# Mutating a minibinder against an HPt domain-containing protein

The target is an HPt domain-containing protein from the Bacteroidota/Chlorobiota group.

Target sequence: MKTPYNYKFINTEYLYGVSENNDFLKKIFSLFKEQVQTLKKELPEFLNTKNYEDLAELIHKAKSSISIFGMTEQAESLKLLEKDIRNSLNPETYKDRIFDFISDCENAVSEIKILENTLS

Starting binder sequence: SEKKELIKELKEKIEKAIKNGKLSEKDRKKFQKKLDDLKEEIDEAERRGEMTEPTEDYFATNLLSLLGEVLEEIRKQ

Here is the predicted structure of the unmutated complex.
Amino acid sequence: MKTPYNYKFINTEYLYGVSENNDFLKKIFSLFKEQVQTLKKELPEFLNTKNYEDLAELIHKAKSSISIFGMTEQAESLKLLEKDIRNSLNPETYKDRIFDFISDCENAVSEIKILENTLS
Amino acid sequence: SEKKELIKELKEKIEKAIKNGKLSEKDRKKFQKKLDDLKEEIDEAERRGEMTEPTEDYFATNLLSLLGEVLEEIRKQ
């Protein structure tokens, strides 16, 4: 009997509550991998160009997306970040908060790949 | 396309949730409109031969975000 992987970023109970259909879950995983590549490129780009409207909108979309995976701590962090950006508060903190989130997304993708292998 | 198949599946989930009392008619109208608009954007991009990697990424982001919104509303019950 193998020792189960201890998922730290995604919540597998949340994900199994999304669908019983493994093919549907695999499509969702594929979309999330694509989204993380977008986030890694566009979040820093919008921040560096001070495009705060597009930055807040992308963060809003990312918050909804990661909720599928039960990433509750990250979703709460994004909620607070979006609020700060839309209210022009604490701009000196945005860079670290965005890159911490990107790092969490990369770790979530790694966990999704592990989980995906158990579904086949 | 795979994204259009997901849109169809998500529409079915929305209808099932309405039938089970998990979504309001207001939420149904909102989500179905967003899905129809996204499908139309995908159809237009395919028709024009504009399914570039950035365009695919845009559709993936919007579709996944919309799925997350739907699931959040369903789970409030």

All structures and binding effects here come from computation, not measurement.

## Helix 3 and its neighbours

Binder L64 nestles among target L31, F32, Q35, S65 and I68. Does L64H raise, lower or preserve binding?

Result: It sharply lowers predicted binding. The histidine hydrogen-bonds to target S65 and the I28 backbone, but this probably cannot repay burying a polar ring in a largely hydrophobic pocket.

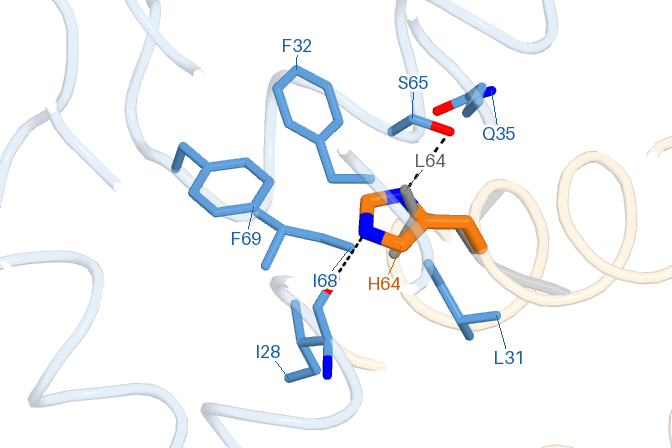
L64H beside target L31, F32 and I68, with the old side chain gray, the new one orange and target residues blue. Each close-up shows one of several predicted models, with close polar atoms joined by dashes; the text follows the consensus of the predictions, so the two can differ.

Binder E5 grazes target K27, and binder L63 rests on target L31. Do E5A and L63T together damage the interface?

Result: Yes, predicted binding suffers. Neither new residue keeps steady contact, and binder L64 loses target F32 and Q35. Thinner hydrophobic packing may be responsible, though neither mutation is tested alone.

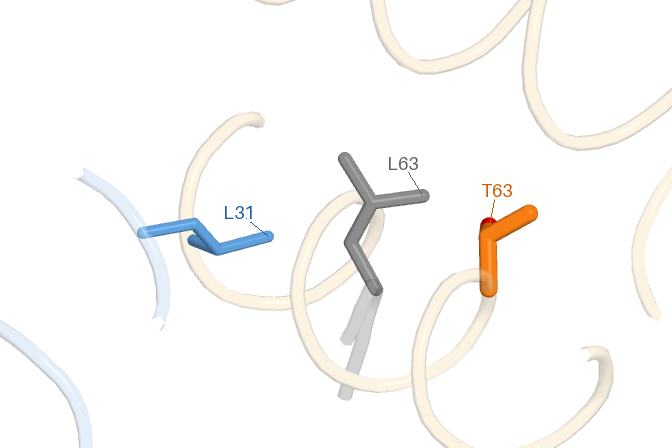
L63T beside target L31.

Binder D57 lies near the like-charged target E34, while binder L71 touches target V18 and I68. Would a design with D57N and L71F bind less well than the starting one?

Result: No, it is predicted to bind better and becomes the working design. N57 only brushes the target, and F71 stays against target V18. Relief of charge repulsion, the broad aromatic ring or both could explain the gain.

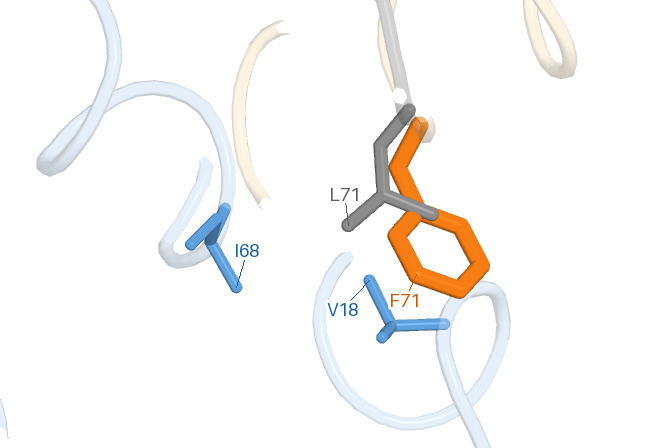
L71F beside target V18 and I68.

Binder L10, on helix 1, has no lasting target contact. How does L10F change affinity?

Result: Predicted affinity is about the same, and the mutation is not kept. The ring reaches target F24, so an added contact need not bring a gain.

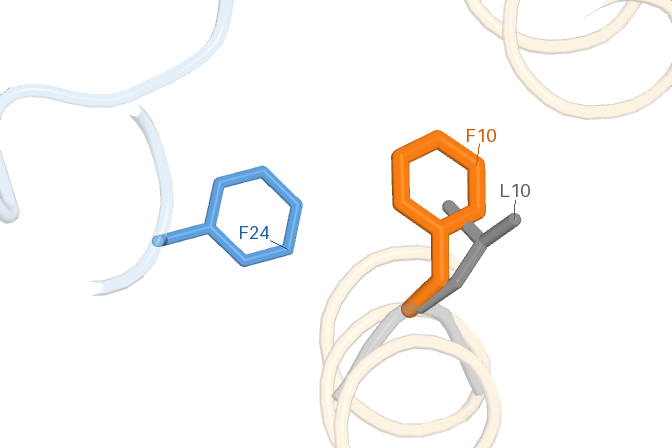
L10F beside target F24.

Binder G68 skims target S64, S67 and I68. Does G68I strengthen, weaken or preserve binding?

Result: It greatly weakens modelled binding. The isoleucine presses against target S64, S65 and I68, while binder L64 loses target I68. A branched side chain probably crowds a spot where glycine lets the helix approach closely.

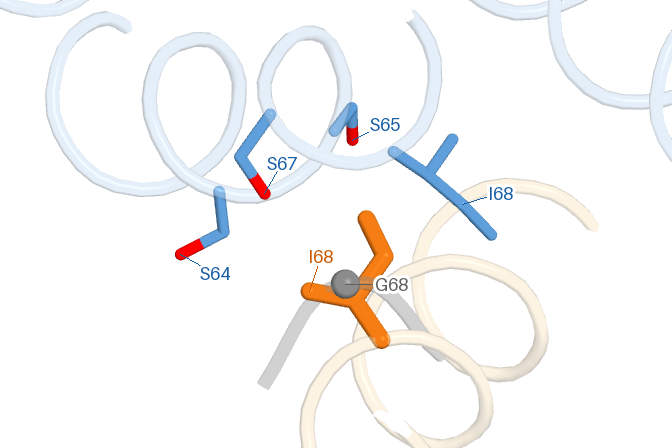
G68I beside target S64, S65, S67 and I68.

## Around the target's K27 and E34

Binder E56 makes only glancing contact with target E34. Does E56N harm the interface?

Result: No, binding is expected to hold, and the working design stays unchanged. N56 hydrogen-bonds to target E34, but a bond at the rim may do little more than replace one with water.

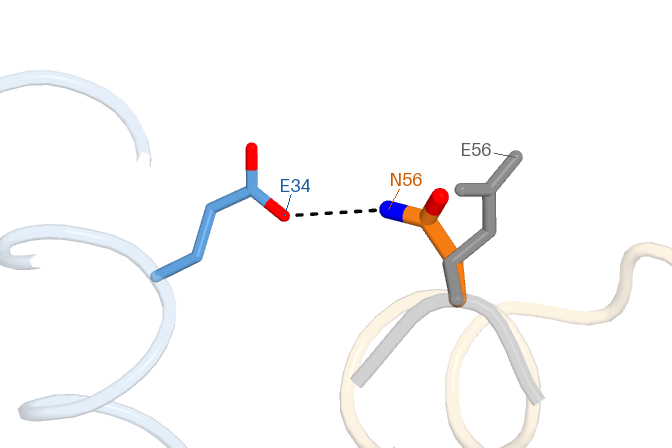
E56N beside target E34.

Binder K13 hydrogen-bonds to target S19 and touches F24, binder A60 meets target E34, and binder L64 fills its pocket. Would a design with K13A, A60K and L64P bind less well than the working design?

Result: Yes, far less well in the prediction. A13 loses steady contact, K60 still meets target E34, and P64 keeps only target L31 and Q35. Proline likely underfills the pocket and disturbs helix 3, though the other mutations may contribute.

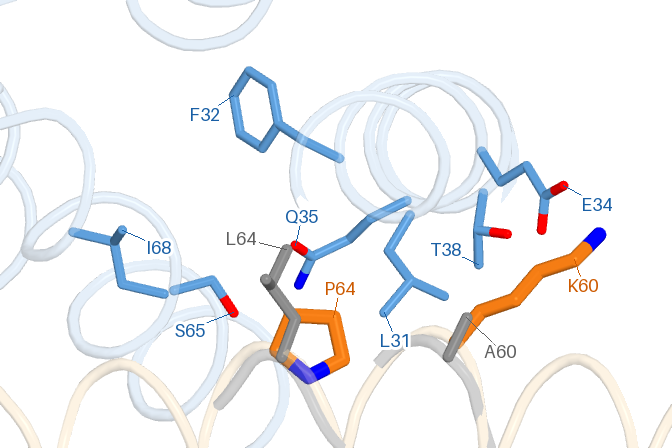
L64P and A60K beside target L31, F32, E34 and Q35.

In the working design, binder E5 forms a salt bridge with target K27. What does E5D do to affinity?

Result: Computed affinity hardly moves, and E5 is retained. The shorter aspartate scarcely reaches target K27, suggesting that this salt bridge contributes little.

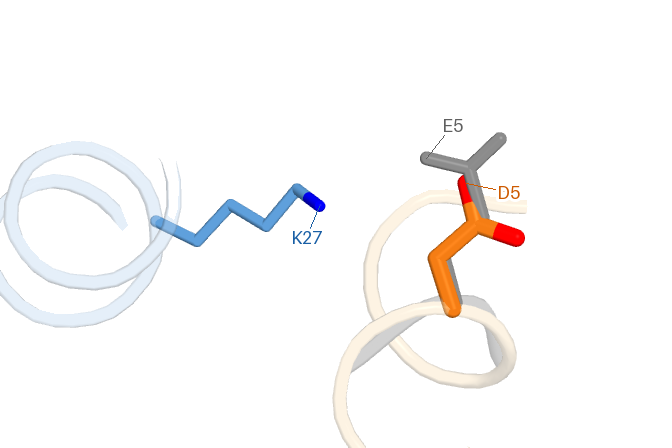
E5D beside target K27.

## Along helix 3

Binder F71 rests on target V18, and binder E72 on target S67. Do F71R and E72S raise, lower or preserve binding?

Result: They lower predicted binding. R71 still touches target V18 and hydrogen-bonds to the G17 backbone, but S72 has no stable contact. Arginine may suit this nonpolar patch poorly, although its effect cannot be separated from that of E72S.

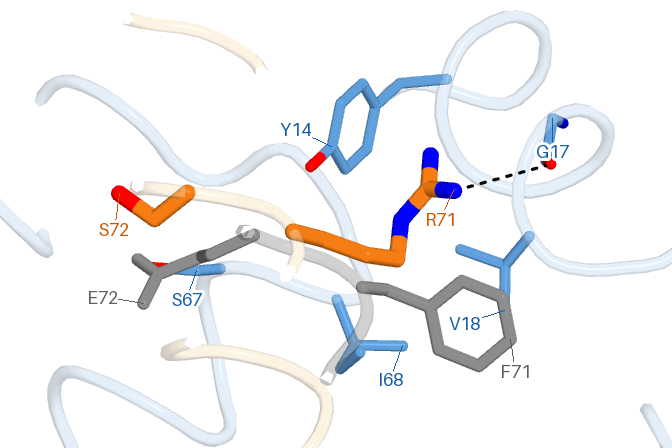
F71R and E72S beside target G17, V18 and S67.

Binder E5 pairs with target K27, and binder N62 and S65 contact target K61. The backbone of binder S65 also hydrogen-bonds to the target's own S65. Do E5D, N62Q and S65Q damage the interface?

Result: Yes, binding is expected to suffer. Both glutamines still contact target K61, but the backbone hydrogen bond disappears. Since E5D alone changes little, the longer side chains on helix 3 are the likelier cause.

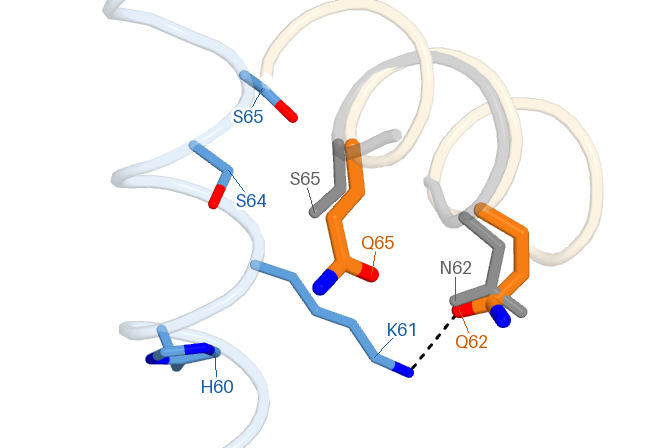
S65Q and N62Q beside target H60, K61, S64 and S65.

Binder R75 lies against target Y14 and hydrogen-bonds to its backbone. Would the R75K design bind less well?

Result: No, it is predicted to bind about as well, though it is not carried forward. Lysine keeps the packing without the hydrogen bond, which therefore seems dispensable.

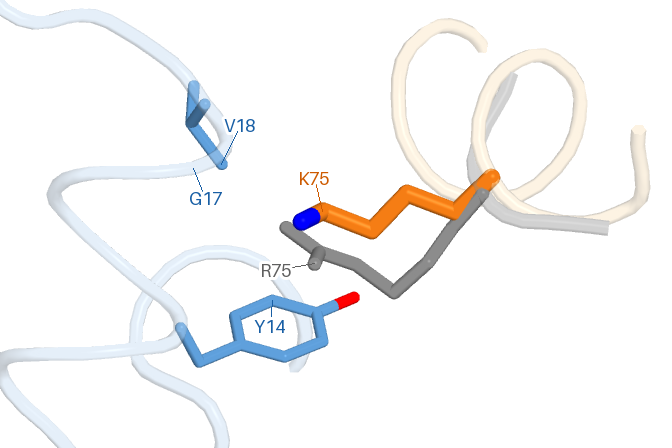
R75K beside target Y14, G17 and V18.

## The hydrophobic surface under both helices

Binder L6 touches target F24, K27 and L31. How does L6F change affinity?

Result: It raises predicted affinity and joins the working design. F6 lies against target F24 and L31, and binder L67 now reaches target V18. The larger ring probably covers this nonpolar patch more fully.

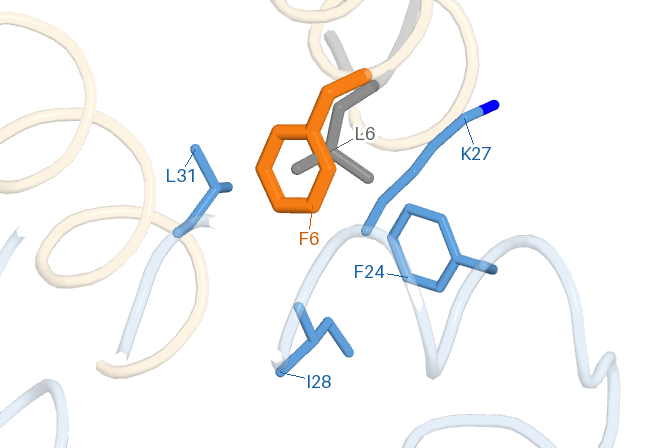
L6F beside target F24, K27, I28 and L31.

Binder K3 touches target L31 and forms a salt bridge with E34, while binder L67 contacts target V18, I28 and I68. Do K3I and L67R improve, reduce or preserve binding?

Result: They reduce predicted binding severely. The binder can no longer be placed reliably, so its new contacts are unknown. A buried charge at binder position 67 and the loss of the salt bridge are both plausible causes.

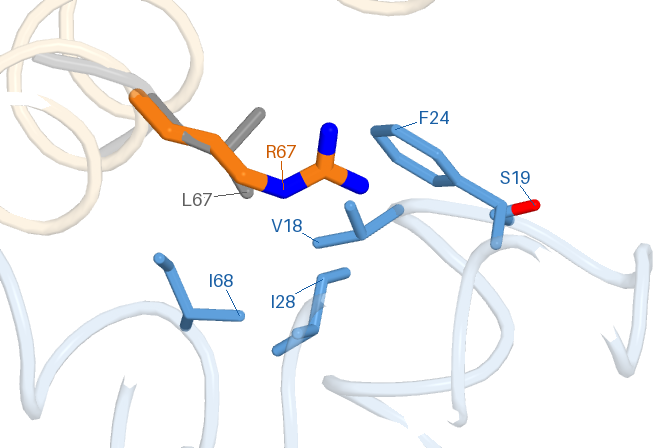
L67R, laid onto the earlier design's pose, beside target V18, I28 and I68.

Binder K13 leans on target F24, L64 sits in the pocket by target F32, and L67 spans target V18, I28 and I68. Do K13M, L64A and L67Q hurt the interface?

Result: Yes, modelled binding suffers. M13 keeps target F24 and Q67 keeps target I28 and I68, but A64 reaches only target L31 and Q35. An underfilled pocket and a polar amide on a hydrophobic surface may share the blame.

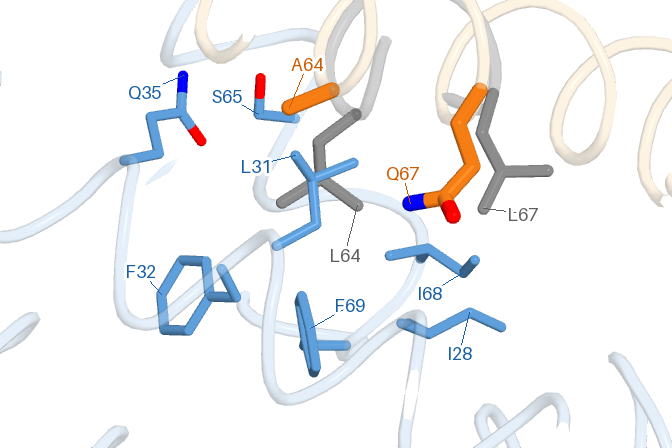
L64A and L67Q beside target I28, L31, F32 and I68.

Binder L64 contacts target L31, F32, S65 and I68, and binder G68 lightly touches target S64, S67 and I68. Would a design with L64I and G68D bind less well?

Result: Yes, it is expected to bind far less well. I64 loses target I68, D68 meets target S64 and I68, and binder N62 and S65 lose their hydrogen bonds to the target. Crowding would fit the earlier G68I outcome, though L64I may also matter.

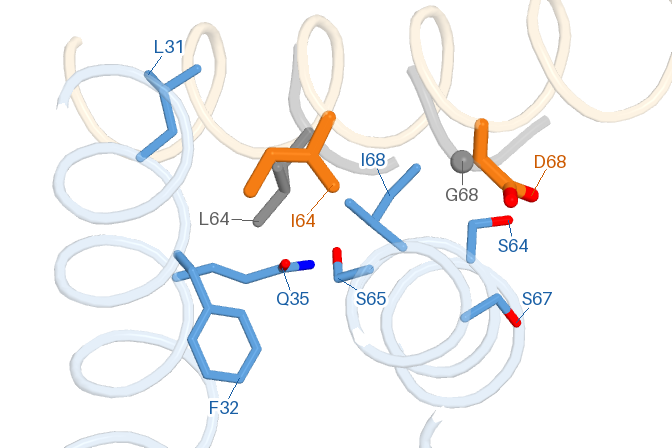
L64I and G68D beside target L31, F32, S64 and I68.

Binder E2 touches target K27, A60 meets target L31 and E34, and L67 rests on target V18, I28 and I68. How do E2M, A60G and L67A change affinity?

Result: They raise computed affinity, and all are kept. M2 lies along target K27 and L31, and binder F6 gains target K27 and I28, while G60 and A67 make only faint contact. Methionine may add useful packing, or the smaller residues may let helix 1 settle closer; no design separates these effects.

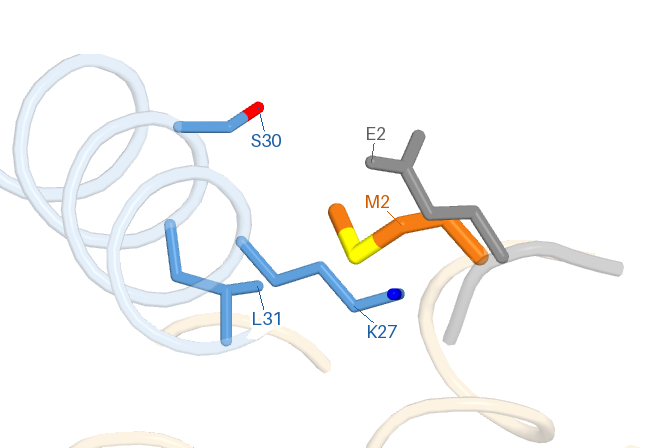
E2M beside target K27, S30 and L31.

## The whole interface

The best design carries E2M, L6F, D57N, A60G, L67A and L71F. It is predicted to bind far better than the start, with a confidently modelled interface.

Final binder sequence: SMKKEFIKELKEKIEKAIKNGKLSEKDRKKFQKKLDDLKEEIDEAERRGEMTEPTENYFGTNLLSLAGEVFEEIRKQ

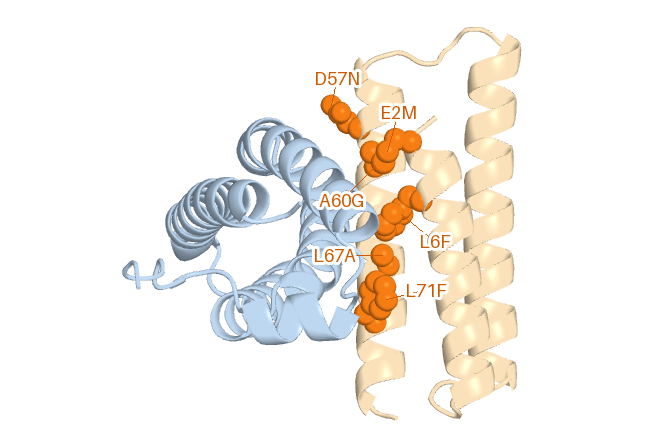
The final complex, with the target pale blue, the binder pale orange and side chains that differ from the start as orange spheres.

What does this target want from a binder?

The predictions favor hydrophobic cover for target F24, I28 and L31, supplied by an aromatic residue at binder position 6. They also favor leucine at binder position 64, in the pocket by target L31, F32, S65 and I68. Every design replacing it fares worse, though only histidine is tested alone.

Binder M2, neutral N57, small G60 and A67, and F71 against target V18 and F24 are supported only in combination. Around them, the best design keeps salt bridges from binder K3 to target E34 and binder E9 to target K27, with short polar side chains at binder positions 62 and 65 beside target K61.

The predictions argue against bulk at binder position 68 and, less directly, against arginine at 67 or 71. Adjusting rim contacts through E5D, L10F, E56N or R75K makes little difference to expected binding.